# Designing a nanobody against an actinomycete RNA ligase domain-containing protein

The target is an RNA ligase domain-containing protein from Actinomycetes.

Target sequence: MQKIPTVFVRDFDNNPAPVLPKVTPGCEWVLTGEGQATRKYDGTCVMLDEAGKWWARREVKPRKPEPPNYIALSVDTETGKTIGWEPIGQSSFAKFHAEALQAAGSSEWTAGTFELIGPKVNGNPEGGDVHRLVEHAAAQHVSVPELTFEGIGSTVLALAAVDGCEGIVWHHPDGRMAKIKARDFPKT

Starting nanobody, numbered sequentially: QVQLVESGGGSVQAGGSLRLSCAASGTISSINRMGWFRQAPGKEREGVAALYLSDGSTYYADSVKGRFTVSLDNAKNTVYLQMNSLKPEDTALYYCAASRSNGYNLFEPLLFAYWGQGTQVTVSA

Predicted structure:
């Protein structure tokens, strides 16, 4: 299963491993304000295009061949990974996506990007009993007044205390994503 | 239903500047995002700069950040791309595009319903 990076480097000398005040290589764009912050829904990204076709986000490791029918979007210069789209039918998430569509019934979907969440996706961190699609454009925006380690930390901890928000996800226009959870920060 | 007409392309020497225009007409009230894409010979179409019409927020590809500026003239329904410090690598056919989507992936061509015909930008060494 593909994972989005955490904005700050983890201190793996501890368990659980908290973040350190050092940006993860390839996540600098978060601190320069290039992303849009939303409430974290922890799943996998899918896209409905303007022709009505569904795509799954797919990362390709350096020096690995691209899967068939792949559309490359960008290359992360720090990791060498390619980010792009593959048709949903060839994705390991195809069945769970189909279940999410069926559970929604006759809902009319608008072209855009979605988070696919549910029992079989990334260990079901959202805790739901069904697969479903959450439209990214409808996801609750999060204001982060200060894009620093301390400012992001204060924001995510406050959101967790007020309404139980697990974390924040940043979305870059080129398809890059980065995340932070309230529990990633050291306890006081 | 939406027509997009680009203009302002041409040839310049490296270090020069150009300003592209994209005039929008038709049922433009349905448009939430507008942007600029480019395609060099033998390459895939790539996003360059984009904005949300609702709040005017702007976004840029890493390769053009600091050199290009996208802006909107609401009175003329026209989006501009000011291109400064042009490099030979900026040589491409530049397309204006419009999307009905409110999503965050502004550089995904598959999310754009409306496209202009393109205007050529050529930057010589």
């Amino acid at each position: 299963m593909q994972k989005i990076p955490t904005v700050f480097v983890r201190d793996f000398d501890n368990n659980p491993a908290p973040v350190l005040p050092k940006v993860t290589p390839g996540c600098e764009w978060v601190l320069t304000g290039e992303g849009q912050a939303t409430r974290k829904y922890d799943g996998t990204c899918v896209m409905l295009d303007e022709a009505g076709k569904w795509w799954a986000r797919r990362e390709v490791k350096p020096r690995k061949p691209e899967p068939p029918n792949y559309i490359a979007l960008s290359v992360d210069t720090e990791t060498g990974k390619t980010i792009g789209w593959e048709p949903i039918g060839q994705s390991s998430f195809a069945k769970f996506h189909a279940e999410a569509l069926q559970a929604a019934g006759s809902s009319e979907w608008t072209a855009g990007t979605f988070e696919l969440i549910g029992p079989k996706v990334n260990g079901n961190p959202e805790g739901g009993d069904v697969h479903r699609l959450v439209e990214h454009a409808a996801a609750q925006h999060v204001s982060v007044p200060e894009l620093t380690f301390e400012g992001i930390g204060s924001t995510v901890l406050a959101l967790a205390a007020v309404d139980g928000c697990e974390g924040i996800v940043w979305h870059h226009p080129d398809g890059r994503m980065a995340k932070i959870k309230a529990r990633d920060f050291p306890k006081t | 239903q939406v027509q997009l007409v680009e203009s302002g392309g041409g040839s310049v020497q490296a270090g020069g500047s150009l300003r592209l225009s994209c005039a929008a007409s038709g049922t433009i009230s349905s448009i939430n995002r507008m942007g600029w894409f480019r395609q060099a010979p033998g390459k895939e179409r790539e996003g360059v700069a984009a904005l949300y019409l609702s709040d005017g927020s702007t976004y840029y590809a890493d390769s053009v950040k600091g050199r290009f500026t996208v802006s909107l003239d609401n009175a003329k329904n026209t989006v501009y791309l000011q291109m400064n410090s042009l490099k030979p690598e900026d040589t491409a056919l530049y397309y204006c595009a419009a999307s009905r989507s409110n999503g965050y992936n502004l550089f995904e061509p598959l999310l754009f319903a409306y496209w202009g015909q393109g205007t050529q930008v050529t930057v010589s060494a």

All structures and binding changes here are computed predictions, not laboratory measurements.

## G103L and Y104L

In the binder's CDR3, G103 grazes target A137, while Y104 packs against target Q36, T38, H136 and H171 and hydrogen-bonds to H141. How is binding affected by making both leucine?

Prediction: Negatively. The mutant has no reliable pose, so the cause is unclear, and the starting design remains the parent.

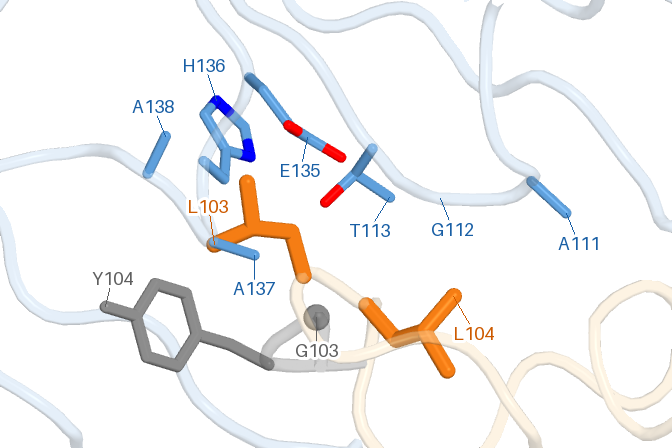
G103L and Y104L overlaid on the parent's pose near target T113, H136 and A137, with old side chains gray, new ones orange and target residues blue. These views use one predicted model apiece and draw its polar contacts as dashes; the description keeps to bonds found in a majority of the models.

## N105S and F107V

Binder N105 brushes several target residues, including W85 and T113. Binder F107 rests on target P173 and D174, with a backbone hydrogen bond to P173. Where does this mutant land relative to the parent?

Prediction: Below it. It cannot be placed with confidence and is dropped. Valine may cover less surface than phenylalanine, but either replacement could be responsible.

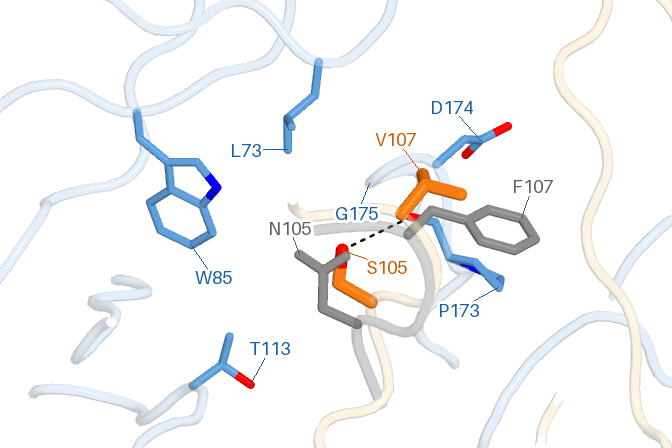
N105S and F107V with target W85, T113, P173 and D174.

## Y104P and F112V

Binder Y104 lies against target Q36, T38, H136 and H171, hydrogen-bonding to H141, while binder F112 only skims target E50. Will proline and valine let the binder engage more strongly?

Prediction: Yes, far more strongly, making this the new parent. P104 keeps only the packing on target H136 and H171, and V112 still skims E50. Binder D62 also loses a like-charge approach to target D174. Proline may stiffen CDR3 in a useful shape, although neither replacement is tested alone.

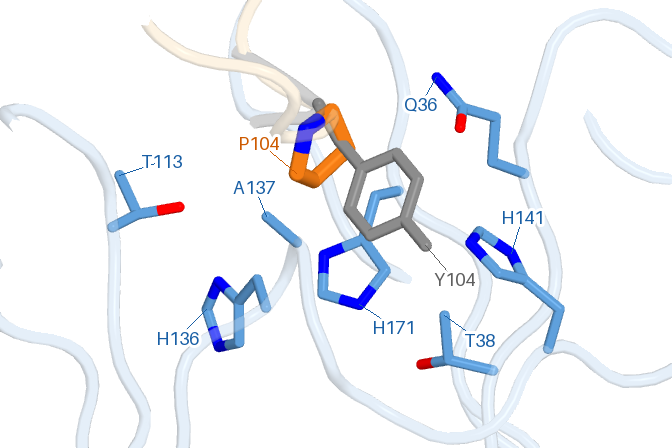
Y104P with target Q36, H136, H141 and H171.

## N105Y and L111R

Binder N105 now packs on and hydrogen-bonds to target T113. Binder L111 sits against target M47, A111 and G112. What does this pair do to binding?

Prediction: It harms binding greatly and is discarded. No dependable pose emerges. Arginine plausibly suits leucine's largely nonpolar patch poorly, though this mutant cannot separate the two replacements.

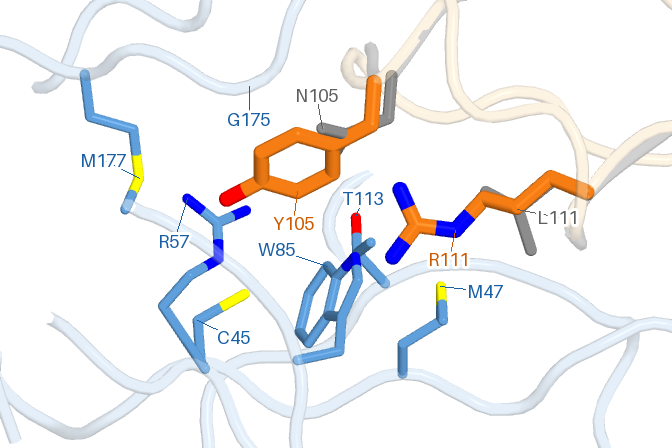
N105Y and L111R overlaid on the parent's pose near target M47, W85 and T113.

## Y52F and A113E

Y52, in the binder's CDR2, packs on and hydrogen-bonds to target Q36. Binder A113, in CDR3, touches target E50. How does the mutant compare with the parent?

Prediction: It falls far below, with no trustworthy pose, and the parent stays. Phenylalanine lacks the hydrogen-bonding hydroxyl, and the new glutamate may repel target E50.

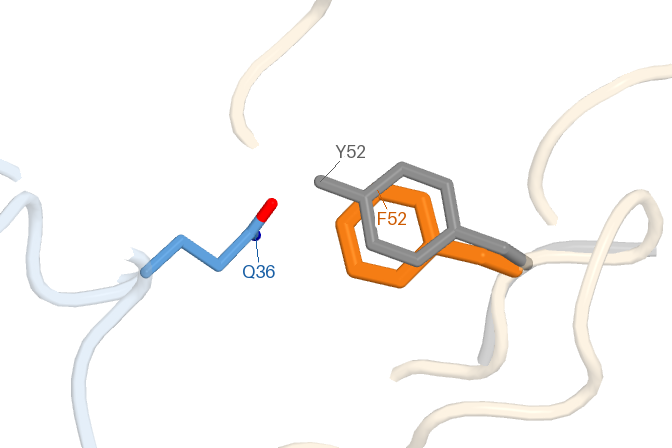
Y52F overlaid on the parent's pose beside target Q36.

## R33A and G103S

R33, in the binder's CDR1, has no consistent target contact, and binder G103 just reaches target A137. Will alanine and serine strengthen binding?

Prediction: Yes, and both are carried forward. S103 packs on target G112 and T113 and hydrogen-bonds to T113, while binder P104 gains contact with target Q36. A33 makes no lasting contact. A small hydroxyl beside the target's threonine is a likely benefit, though R33A may contribute indirectly.

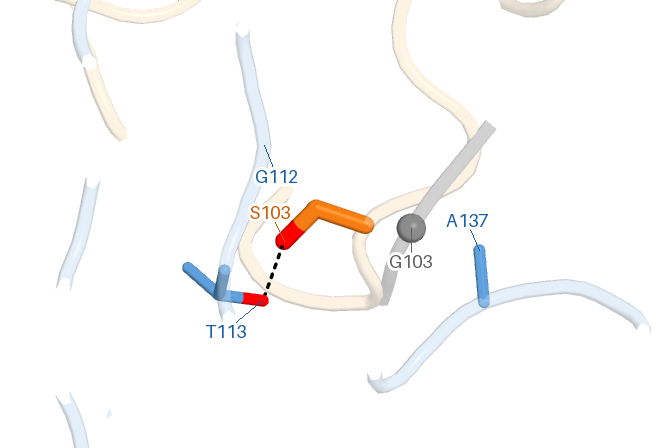
G103S with target G112, T113 and A137.

## Y59A and S103G

Binder Y59, in CDR2, covers target E34, Q36 and P173. Binder S103 packs on target G112 and T113, hydrogen-bonding to the latter. How does binding respond to trimming both?

Prediction: Negatively, so the parent stands. A59 reaches only target P173, and G103 merely brushes Q36 and A137. Binder N105 gains a hydrogen bond to target T113, but binder S101 loses one to target A111, and binder Y52 loses its packing on Q36. The thinner interface probably explains the decline.

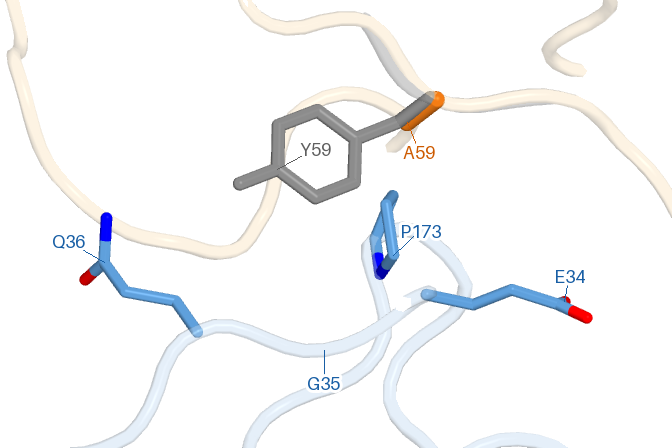
Y59A with target E34, G35, Q36 and P173.

## S103I and L111H

Binder S103 hydrogen-bonds to target T113, and binder L111 lies on target M47, A111 and G112. Where do isoleucine and histidine leave the design relative to the parent?

Prediction: Far below it, so neither is kept. The pose is uncertain. Isoleucine cannot make serine's side-chain hydrogen bond, and polar histidine may be a poor neighbor for the target's methionine.

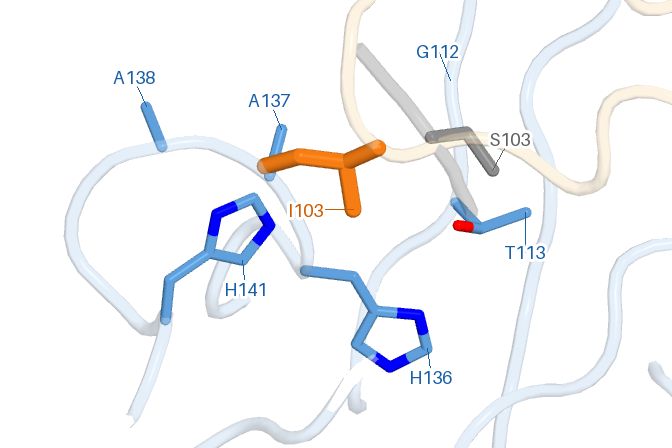
S103I overlaid on the parent's pose near target G112, T113 and H136.

## F107Y and L111F

Binder F107 contacts target P173 and D174, while binder L111 contacts target M47, A111 and G112. Will these larger side chains tighten the interaction?

Prediction: No, it becomes much weaker, and the parent is retained. No convincing pose is found. Phenylalanine is nonpolar like leucine, so shape may matter at 111, unless the added hydroxyl at 107 is responsible.

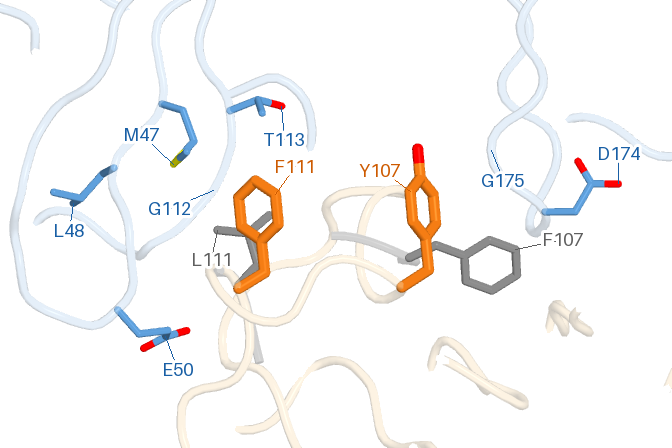
F107Y and L111F with target M47, G112, D174 and G175.

## L106K and A113H

Binder L106 rests on target P173, and binder A113 on target E50. What is the effect of lysine and histidine on binding?

Prediction: Strongly negative, and the mutant is set aside. Its placement is unreliable. Lysine may suit the proline ring less well than leucine, or histidine may be too bulky beside target E50.

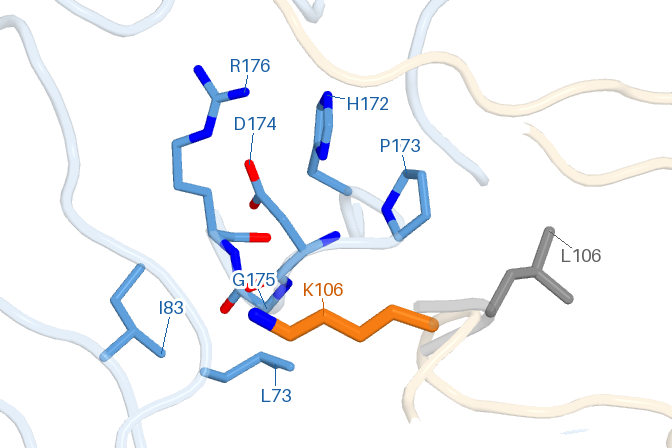
L106K overlaid on the parent's pose near target P173, D174 and R176.

## E108Y and L111D

Binder E108 packs on target M47 and hydrogen-bonds to W85. Binder L111 also touches target M47, along with A111 and G112. Does this mutant sit above or below the parent?

Prediction: Far below, with no credible pose, so the parent continues. The pair removes the carboxylate that likely accepts target W85's hydrogen bond and puts a charge on a mostly nonpolar patch. Either could be costly.

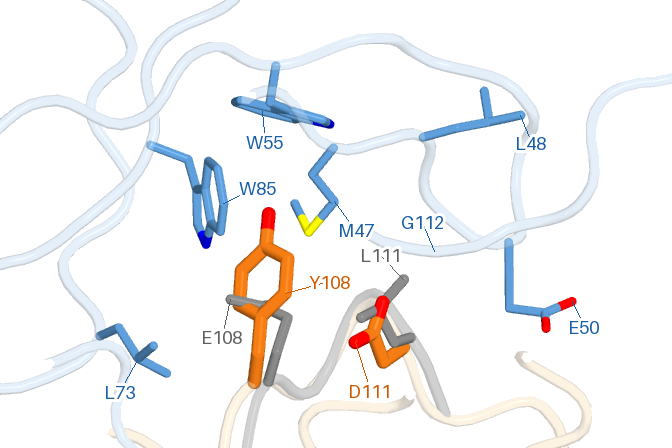
E108Y and L111D overlaid on the parent's pose near target M47, W55 and W85.

## Y59W and L106I

Binder Y59 spans target E34, Q36 and P173, and binder L106 also leans on P173. Will tryptophan and isoleucine give a firmer hold?

Prediction: No, a weaker one, and the parent is unchanged. W59 adds contact with target G35, and I106 makes a backbone hydrogen bond to P173. However, binder Y52 and P104 stop packing on target Q36, and binder D62 loses its salt bridge to target R176. The new shapes may displace these neighbors.

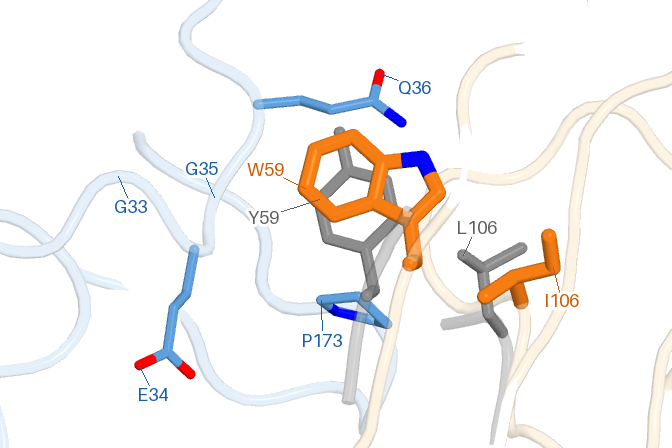
Y59W and L106I with target E34, G35, Q36 and P173.

## Y52I and N105Y

Binder Y52 packs on and hydrogen-bonds to target Q36, while binder N105 packs only on target T113. How is binding affected by this pair?

Prediction: Very positively, and the mutant becomes the parent. Y105 packs on target W85, T113, H171 and G175 and hydrogen-bonds to H171. I52 still touches Q36, without the hydrogen bond. Binder E108 gains contact with target L73, while binder S101 loses its bond to target A111.

The tyrosine probably fills space that asparagine leaves empty, although I52 may share the credit. In hindsight, L111R and A113E look the likelier liabilities in the earlier mutants at these positions.

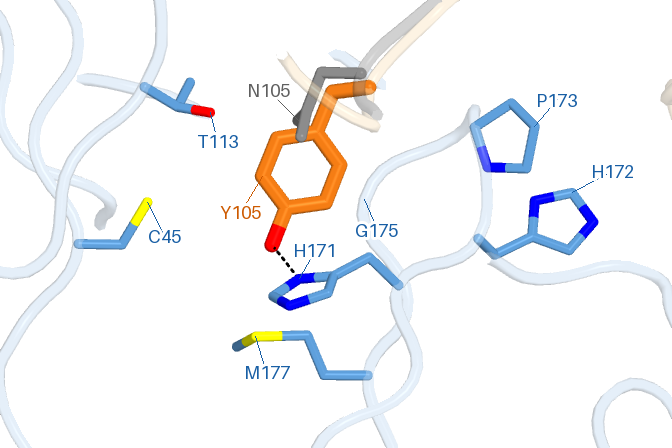
N105Y with target T113, H171, G175 and M177.

## P104L and Y105G

Binder P104 sits on target Q36, H136 and H171. Binder Y105 contacts target W85, T113 and G175 and hydrogen-bonds to H171. Where does the mutant stand against the parent?

Prediction: Far below it, and it goes no further. Neither new residue holds a stable contact. Binder L106 and F107 lose their backbone hydrogen bonds to target P173, and F107 leaves D174. This suggests that the original pair also steadies the adjoining loop.

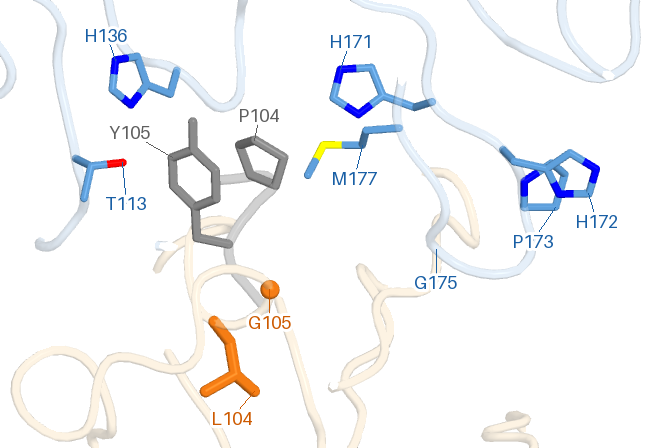
P104L and Y105G with target T113, H136, H171 and P173.

## S101K and P104T

Binder S101 lightly touches target A111 and G112, and binder P104 packs on target Q36, H136 and H171. Will lysine and threonine let the binder engage more strongly?

Prediction: No, far less strongly, so the parent stays. K101 only grazes target A137, and T104 keeps just H171. Binder Y105 gains contact with target C45, but hydrogen bonds vanish from binder S103, Y105 and L106 to target T113, H171 and P173, respectively. Losing proline may loosen the loop, though lysine could also disturb it.

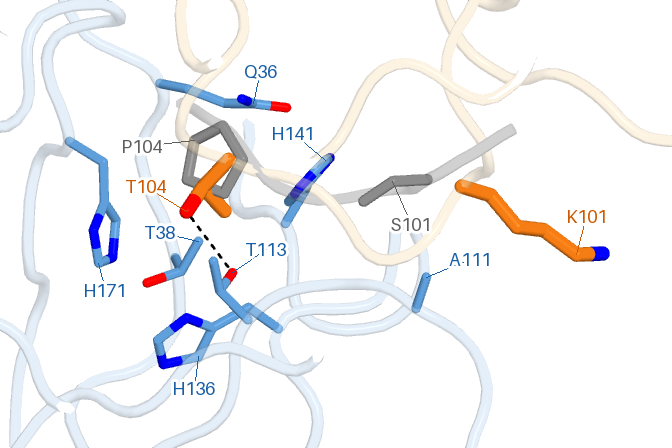
S101K and P104T with target A111, T113, H136 and H171.

## The overall best design

The best design carries R33A, Y52I, G103S, Y104P, N105Y and F112V. It has a confidently modelled interface and is predicted to bind far better than the starting nanobody.

Its sequence: QVQLVESGGGSVQAGGSLRLSCAASGTISSINAMGWFRQAPGKEREGVAALILSDGSTYYADSVKGRFTVSLDNAKNTVYLQMNSLKPEDTALYYCAASRSNSPYLFEPLLVAYWGQGTQVTVSA

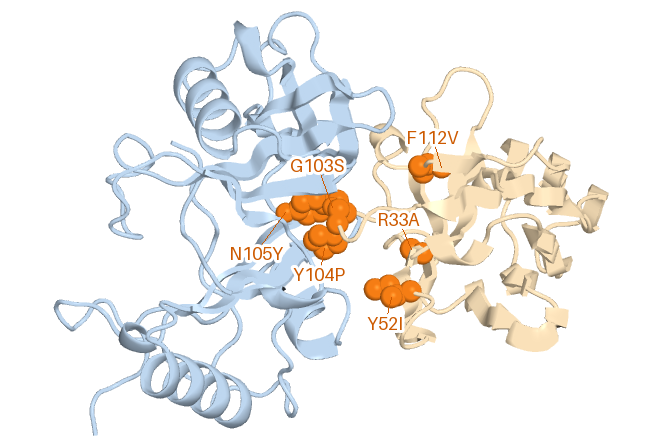
The whole final complex, with the target pale blue, the binder pale orange and side chains that differ from the start as orange spheres.

## What this target wants from a binder

The predictions favor an interface carried mainly by CDR3, though paired replacements leave individual contributions uncertain. They favor a small hydroxyl at binder 103 for target T113, proline at 104 against target H136 and H171, and tyrosine at 105 between target W85 and H171. Binder L106 and F107 supply nonpolar packing and backbone hydrogen bonds at target P173, while binder E108 hydrogen-bonds to target W85. Leucines at binder 110 and 111 cover target M47, and binder R100 pairs with target E50.

Outside CDR3, the modelled interface uses binder I52 and Y59 against target Q36, with framework salt bridges from binder D62 to target R176 and binder K65 to target E34.

The predictions argue against charged or aromatic residues at binder 111, glutamate or histidine in place of alanine at 113, shrinking or enlarging Y59, and giving up the serine, proline and tyrosine at 103 to 105.